The target is ClpS, the ATP-dependent Clp protease adapter protein, from Actinomycetes.

Target sequence: MTQPTSSPAPSEEQTSAPSWRTVVHDDPINLMSYVAWVFESYFGFDAMTANRLMMEVHTRGRAVVSSGSREAMETDVQAMHTYGLLATIEGDS

Starting nanobody, numbered sequentially rather than by an antibody scheme: QLQLVESGGGLVQAGGSMRLSCAASRNLGNGLMGWHRQAPGKQRELVAKISARRIDYADSVKGRFTISRDNTKNTVYLQMNSLKVEDTAVYYCAAGAVFEMRRYWGQGTQVTVSS

All structures and shifts in binding described here are computational predictions, not experimental observations.

Problem 1. How does R102M, in the binder's CDR3, compare with the starting design?

Solution. It ranks far worse, so the start remains the incumbent. Binder R102 only grazes the target's W37, yet with methionine the complex cannot be modelled with confidence. So slight a contact does not explain the loss.

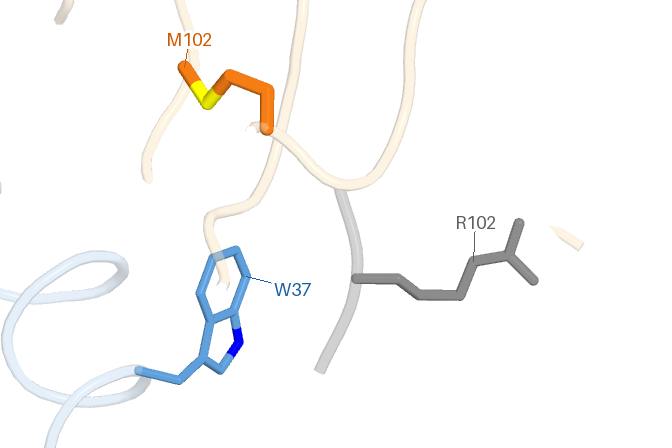
R102M laid onto the earlier design's pose beside target W37, with the old side chain gray, the new one orange and the target blue. Here and below, any dashes link polar atoms that lie close in one sampled model; the text counts only contacts that most of the models share.

Problem 2. What does A97W do in CDR3?

Solution. It brings a predicted loss and is dropped. The backbone of A97 hydrogen-bonds to target W37, whereas tryptophan merely brushes that residue. Binder V98 gains packing against target Y34, but the bulky ring may shift the loop at the expense of the backbone bond.

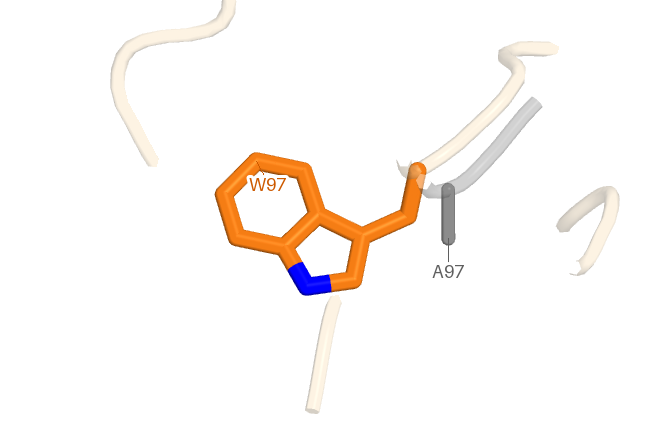
A97W, with no target residue near enough to draw.

Problem 3. How does the CDR2 change S51L fare?

Solution. It is predicted to diminish binding sharply, and serine stays. S51 hydrogen-bonds to the backbone of target F43, while the leucine variant has no reliable placement. Leucine lacks the hydroxyl and needs more room, and either could be the cause.

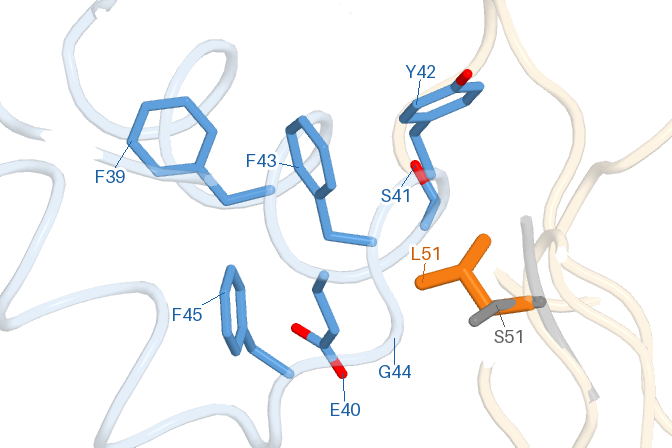
S51L laid onto the earlier pose, alongside target residues F39 to F45.

Problem 4. What follows from putting an acid into CDR3 with A97D?

Solution. The ranking hardly moves, and the incumbent stands. Aspartate keeps alanine's backbone hydrogen bond to target W37, a bond that requires no particular side-chain group.

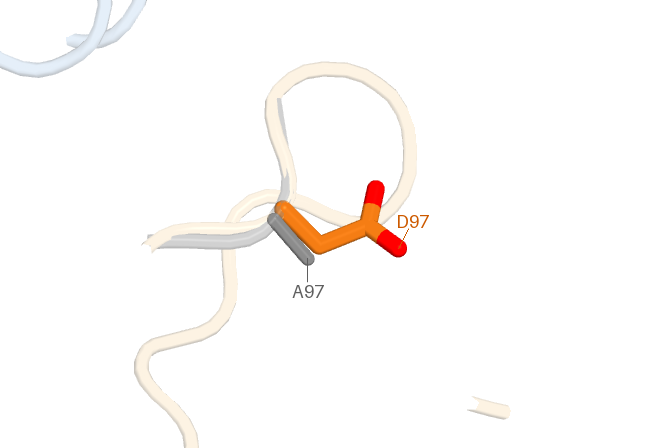
A97D, with no target residue within drawing range.

Problem 5. What about A97E, an acid one carbon longer?

Solution. This ranks better and becomes the incumbent. Glutamate makes the same backbone bond to target W37 as alanine, so direct contacts do not account for the gain. A longer-range electrostatic effect is possible, though it would have to depend on reach, since aspartate made little difference.

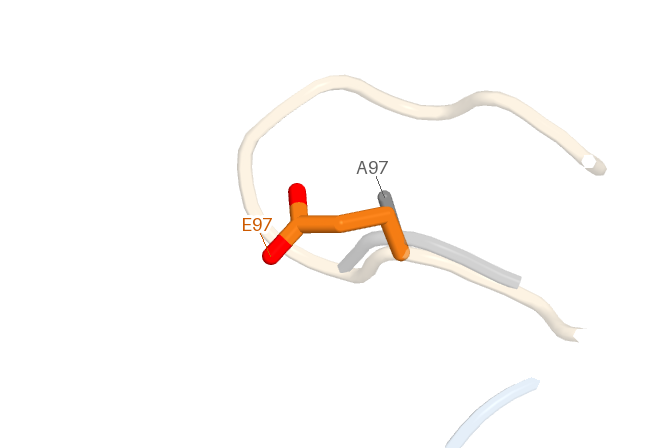
A97E, with no target residue close enough to show.

Problem 6. How does N30F in CDR1 affect the design?

Solution. Predicted binding is about the same, so N30 is retained. Asparagine and phenylalanine both just skim target Y42, and the added ring appears to find nothing substantial to rest against.

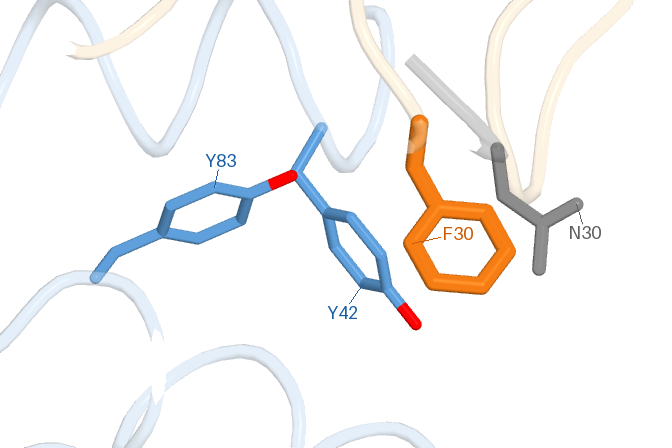
N30F with target Y42 and Y83.

Problem 7. Where does the CDR3 change R102V rank?

Solution. It ranks far below the incumbent and is discarded. Arginine's glancing touch on target W37 gives way to a complex of uncertain arrangement. As with methionine, the contacts leave the reason open.

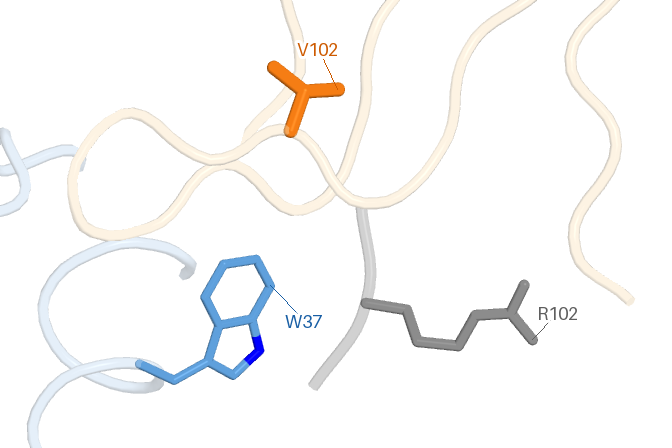
R102V superimposed on the earlier pose, next to target W37.

Problem 8. What is the effect of V98H in CDR3?

Solution. It is expected to reduce affinity greatly, so valine stays. V98 nestles against target Y34 and Y83 while its backbone bonds to W37. With histidine, no dependable binding geometry emerges. A larger, more polar ring probably suits this aromatic patch less well than an aliphatic side chain.

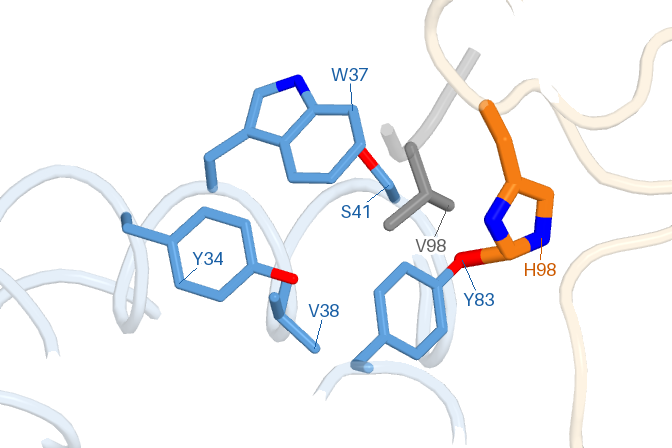
V98H among target Y34, W37, V38, S41 and Y83.

Problem 9. How does the design respond to R53T in CDR2?

Solution. The result is a large predicted loss, and the incumbent holds. R53 forms a salt bridge with target D76 and a hydrogen bond to the backbone of A72, whereas the variant cannot be placed with confidence. Short, neutral threonine cannot form the salt bridge and probably falls short of A72 too.

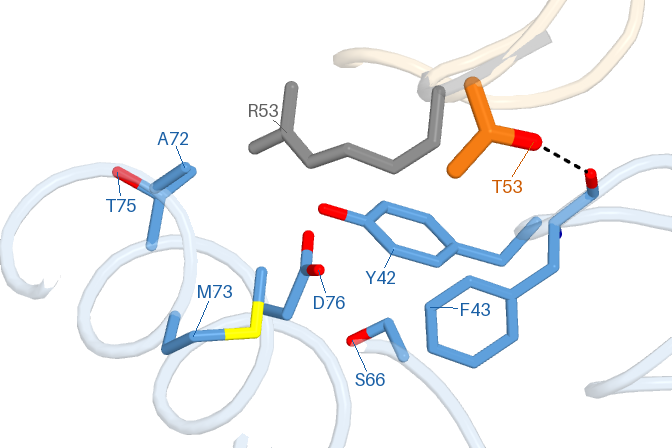
R53T with target residues including F43, A72 and D76.

Problem 10. What does G31S do in CDR1?

Solution. It is predicted to boost binding and joins A97E in the incumbent. Serine, like glycine, makes only marginal contact with target S41, so the interface offers no clear explanation. Replacing a flexible glycine may steady the loop beside binder L32, whose backbone pairs with that of target S41.

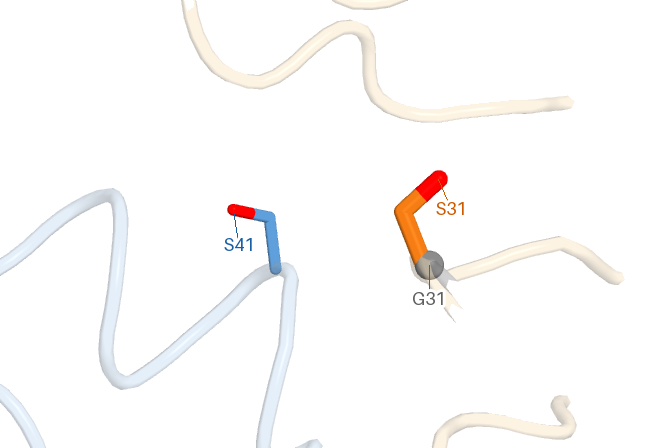
G31S beside target S41.

Problem 11. With S31 in place, what happens when E97A restores the starting residue?

Solution. The design ranks worse, so glutamate is kept. The backbone bond to target W37 is present either way. The preference for glutamate over alanine thus holds in both backgrounds, still without a direct contact to explain it.

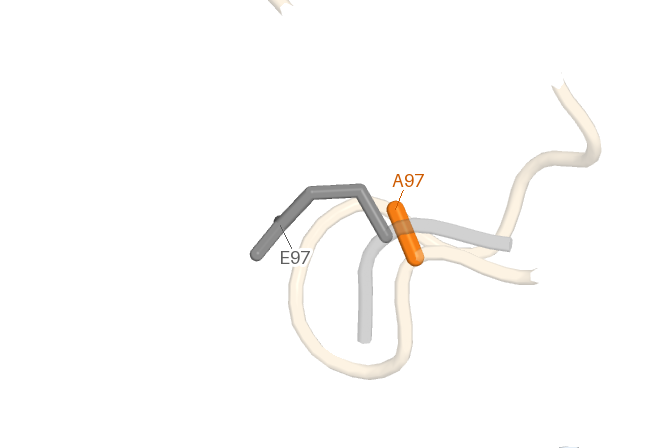
E97A, with no target residue near enough to appear.

Problem 12. How does S51V in CDR2 compare with the incumbent?

Solution. It ranks far worse and is set aside. Serine now hydrogen-bonds to the backbones of target F43 and G44, while valine only packs against Y42, F43 and G44. Its neighbours are affected too: binder A52 loses its backbone bond to target Y42, binder R54 loses its bond to target G44, and binder R53 trades packing on target F43 for A72. Together with S51L, this suggests that the small hydroxyl side chain organizes a network that hydrophobic contact cannot replace.

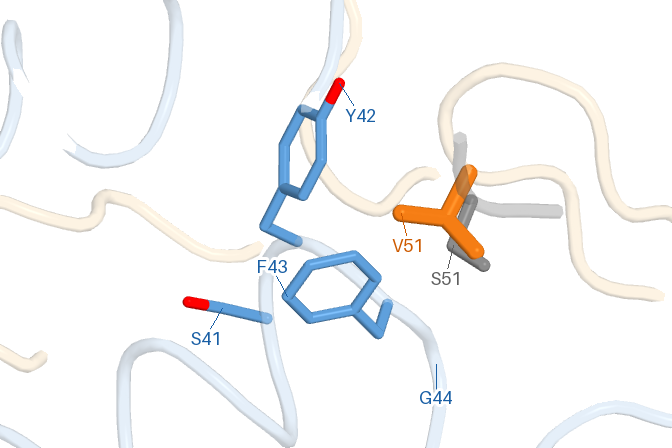
S51V with target S41, Y42, F43 and G44.

Problem 13. What comes of swapping acid for amide in CDR3 with E97Q?

Solution. A steep predicted loss follows, and E97 remains. The backbone bond to target W37 survives, but binder S51 loses its bond to target G44, and binder R53 no longer rests on target F43. Glutamine is nearly glutamate's size, which points to a role for charge. Charge cannot be the whole story, however, as neutral alanine cost less and aspartate brought no gain.

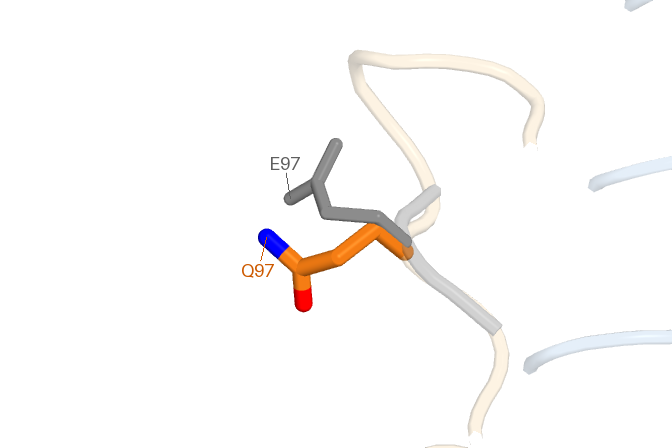
E97Q, with no target residue in drawing range.

Problem 14. What does reversing a CDR3 charge with R102D do?

Solution. Affinity is expected to fall sharply, and the change is rejected. Arginine only brushes target W37, yet the aspartate variant yields no trustworthy model of the complex. The effect may be indirect, perhaps through loop shape.

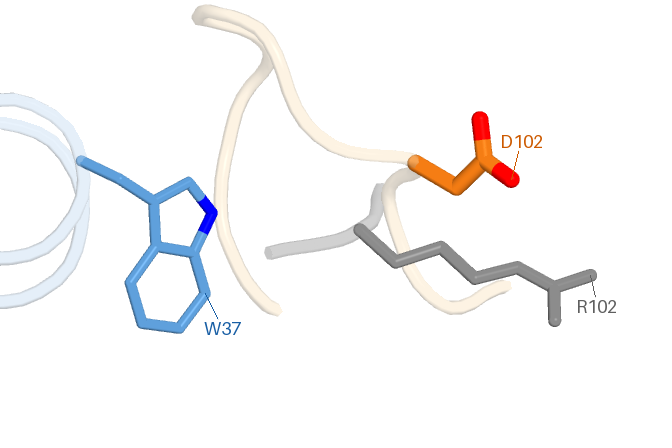
R102D laid onto the earlier pose, near target W37.

Problem 15. How does F99P in CDR3 fare?

Solution. It ranks far worse, leaving the incumbent in place. F99 lies against target T82 and Y83, and with proline the binder's position becomes uncertain. Proline both removes the aromatic surface and constrains the backbone, and this trial cannot separate those effects.

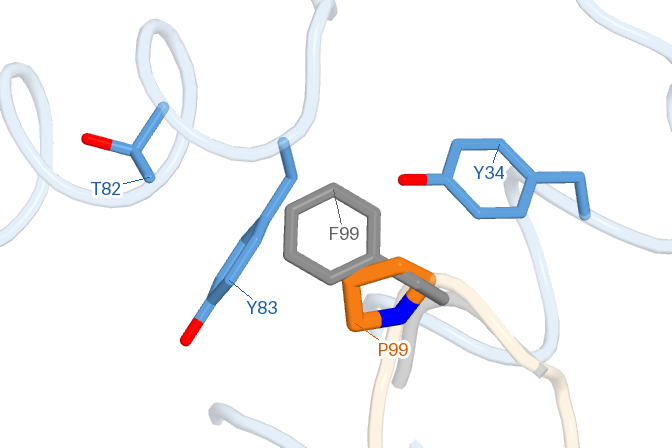
F99P with target Y34, T82 and Y83.

Problem 16. What is the outcome of G96N in CDR3?

Solution. It gives a large predicted gain and is carried forward with G31S+A97E. Glycine scarcely reaches target W37, whereas asparagine packs against W37 and S41 and hydrogen-bonds to S41. The salt bridge from binder R103 to target E40 disappears, but filling this space with a hydrogen-bonding side chain appears to be worth more.

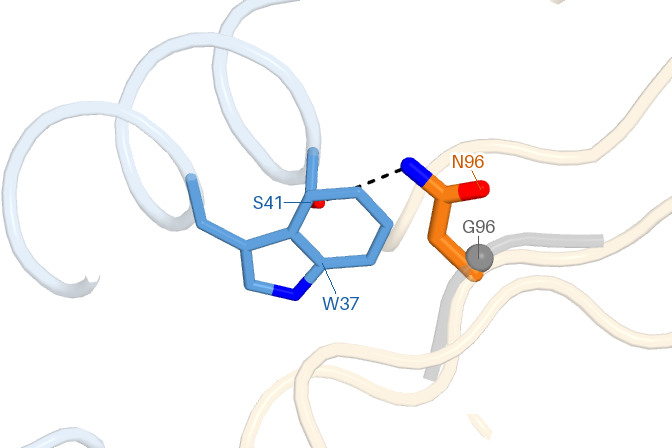
G96N with target W37 and S41.

Problem 17. On this incumbent, how does R102L in CDR3 rank?

Solution. It ranks about level, so arginine stays. Both side chains touch target W37 only lightly. The result contrasts with methionine, valine and aspartate, and shows that a positive charge here is dispensable in this design. N96 may make the loop more tolerant, or leucine may simply fit better, but residue and background both differ from those earlier trials.

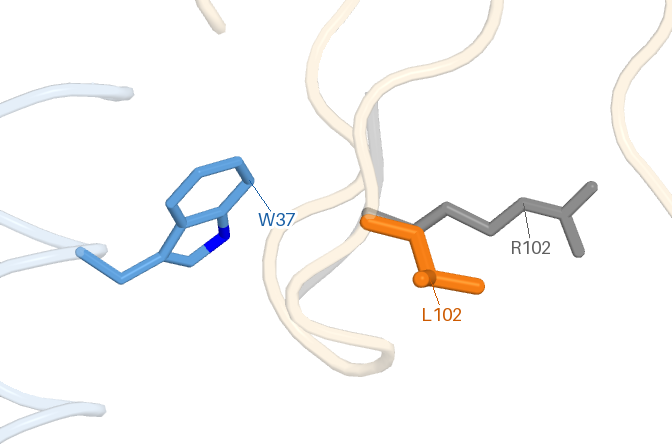
R102L beside target W37.

Problem 18. What does adding one carbon through V98I do in CDR3?

Solution. Expected affinity is essentially unchanged, and valine is retained. Isoleucine preserves the packing against target Y34 and Y83 and the backbone bond to W37, and it also reaches S41 without clear benefit. Set beside V98H, this suggests that aliphatic character matters more than a small difference in size.

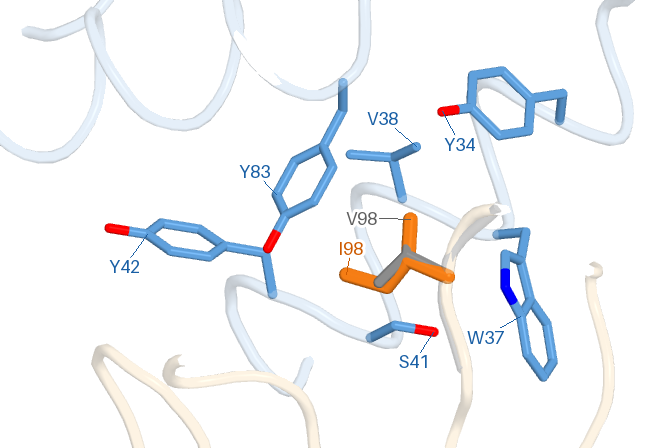
V98I among target residues including Y34, W37, S41 and Y83.

The best design overall is G31S+G96N+A97E, which ranks far better than the start and has a confidently predicted interface.

Final sequence: QLQLVESGGGLVQAGGSMRLSCAASRNLGNSLMGWHRQAPGKQRELVAKISARRIDYADSVKGRFTISRDNTKNTVYLQMNSLKVEDTAVYYCAANEVFEMRRYWGQGTQVTVSS

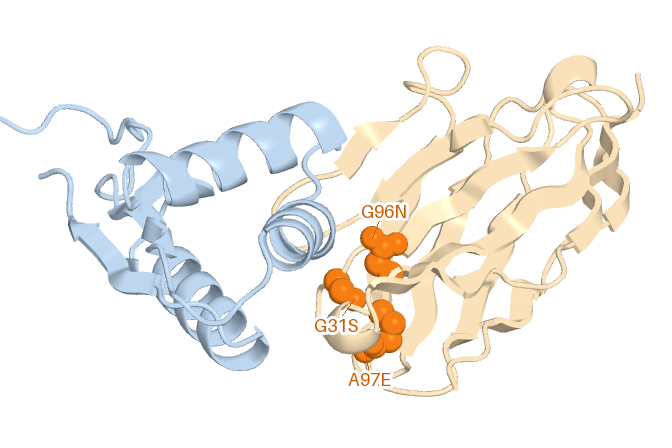
The whole final complex, with the target pale blue, the binder pale orange and the side chains that differ from the start as orange spheres.

The predictions favor a binder whose CDR2 hydrogen-bonds to the target backbone from Y42 to G44, where a helix gives way to a loop. That calls for small, polar serine at binder position 51, with A52 and R54 adding bonds, and a long, positive arginine at 53 to reach target D76. In CDR1, L32 pairs its backbone with target S41, and serine is preferred to glycine at binder position 31.

In CDR3, they favor covering the helical surface around target Y34, W37, S41 and Y83. The binder does best with asparagine at 96 to pack and hydrogen-bond, valine or isoleucine at 98, and aromatic F99. Its M101 also packs here but was never varied. Glutamate is the preferred residue at 97, although its bond to the target comes from the backbone.

The predictions argue against hydrophobic replacements at binder position 51, threonine at 53, tryptophan or glutamine at 97, histidine at 98 and proline at 99. Position 102 deserves care despite its slight contact: methionine, valine and aspartate rank far worse before N96 is present, while leucine is tolerated alongside it.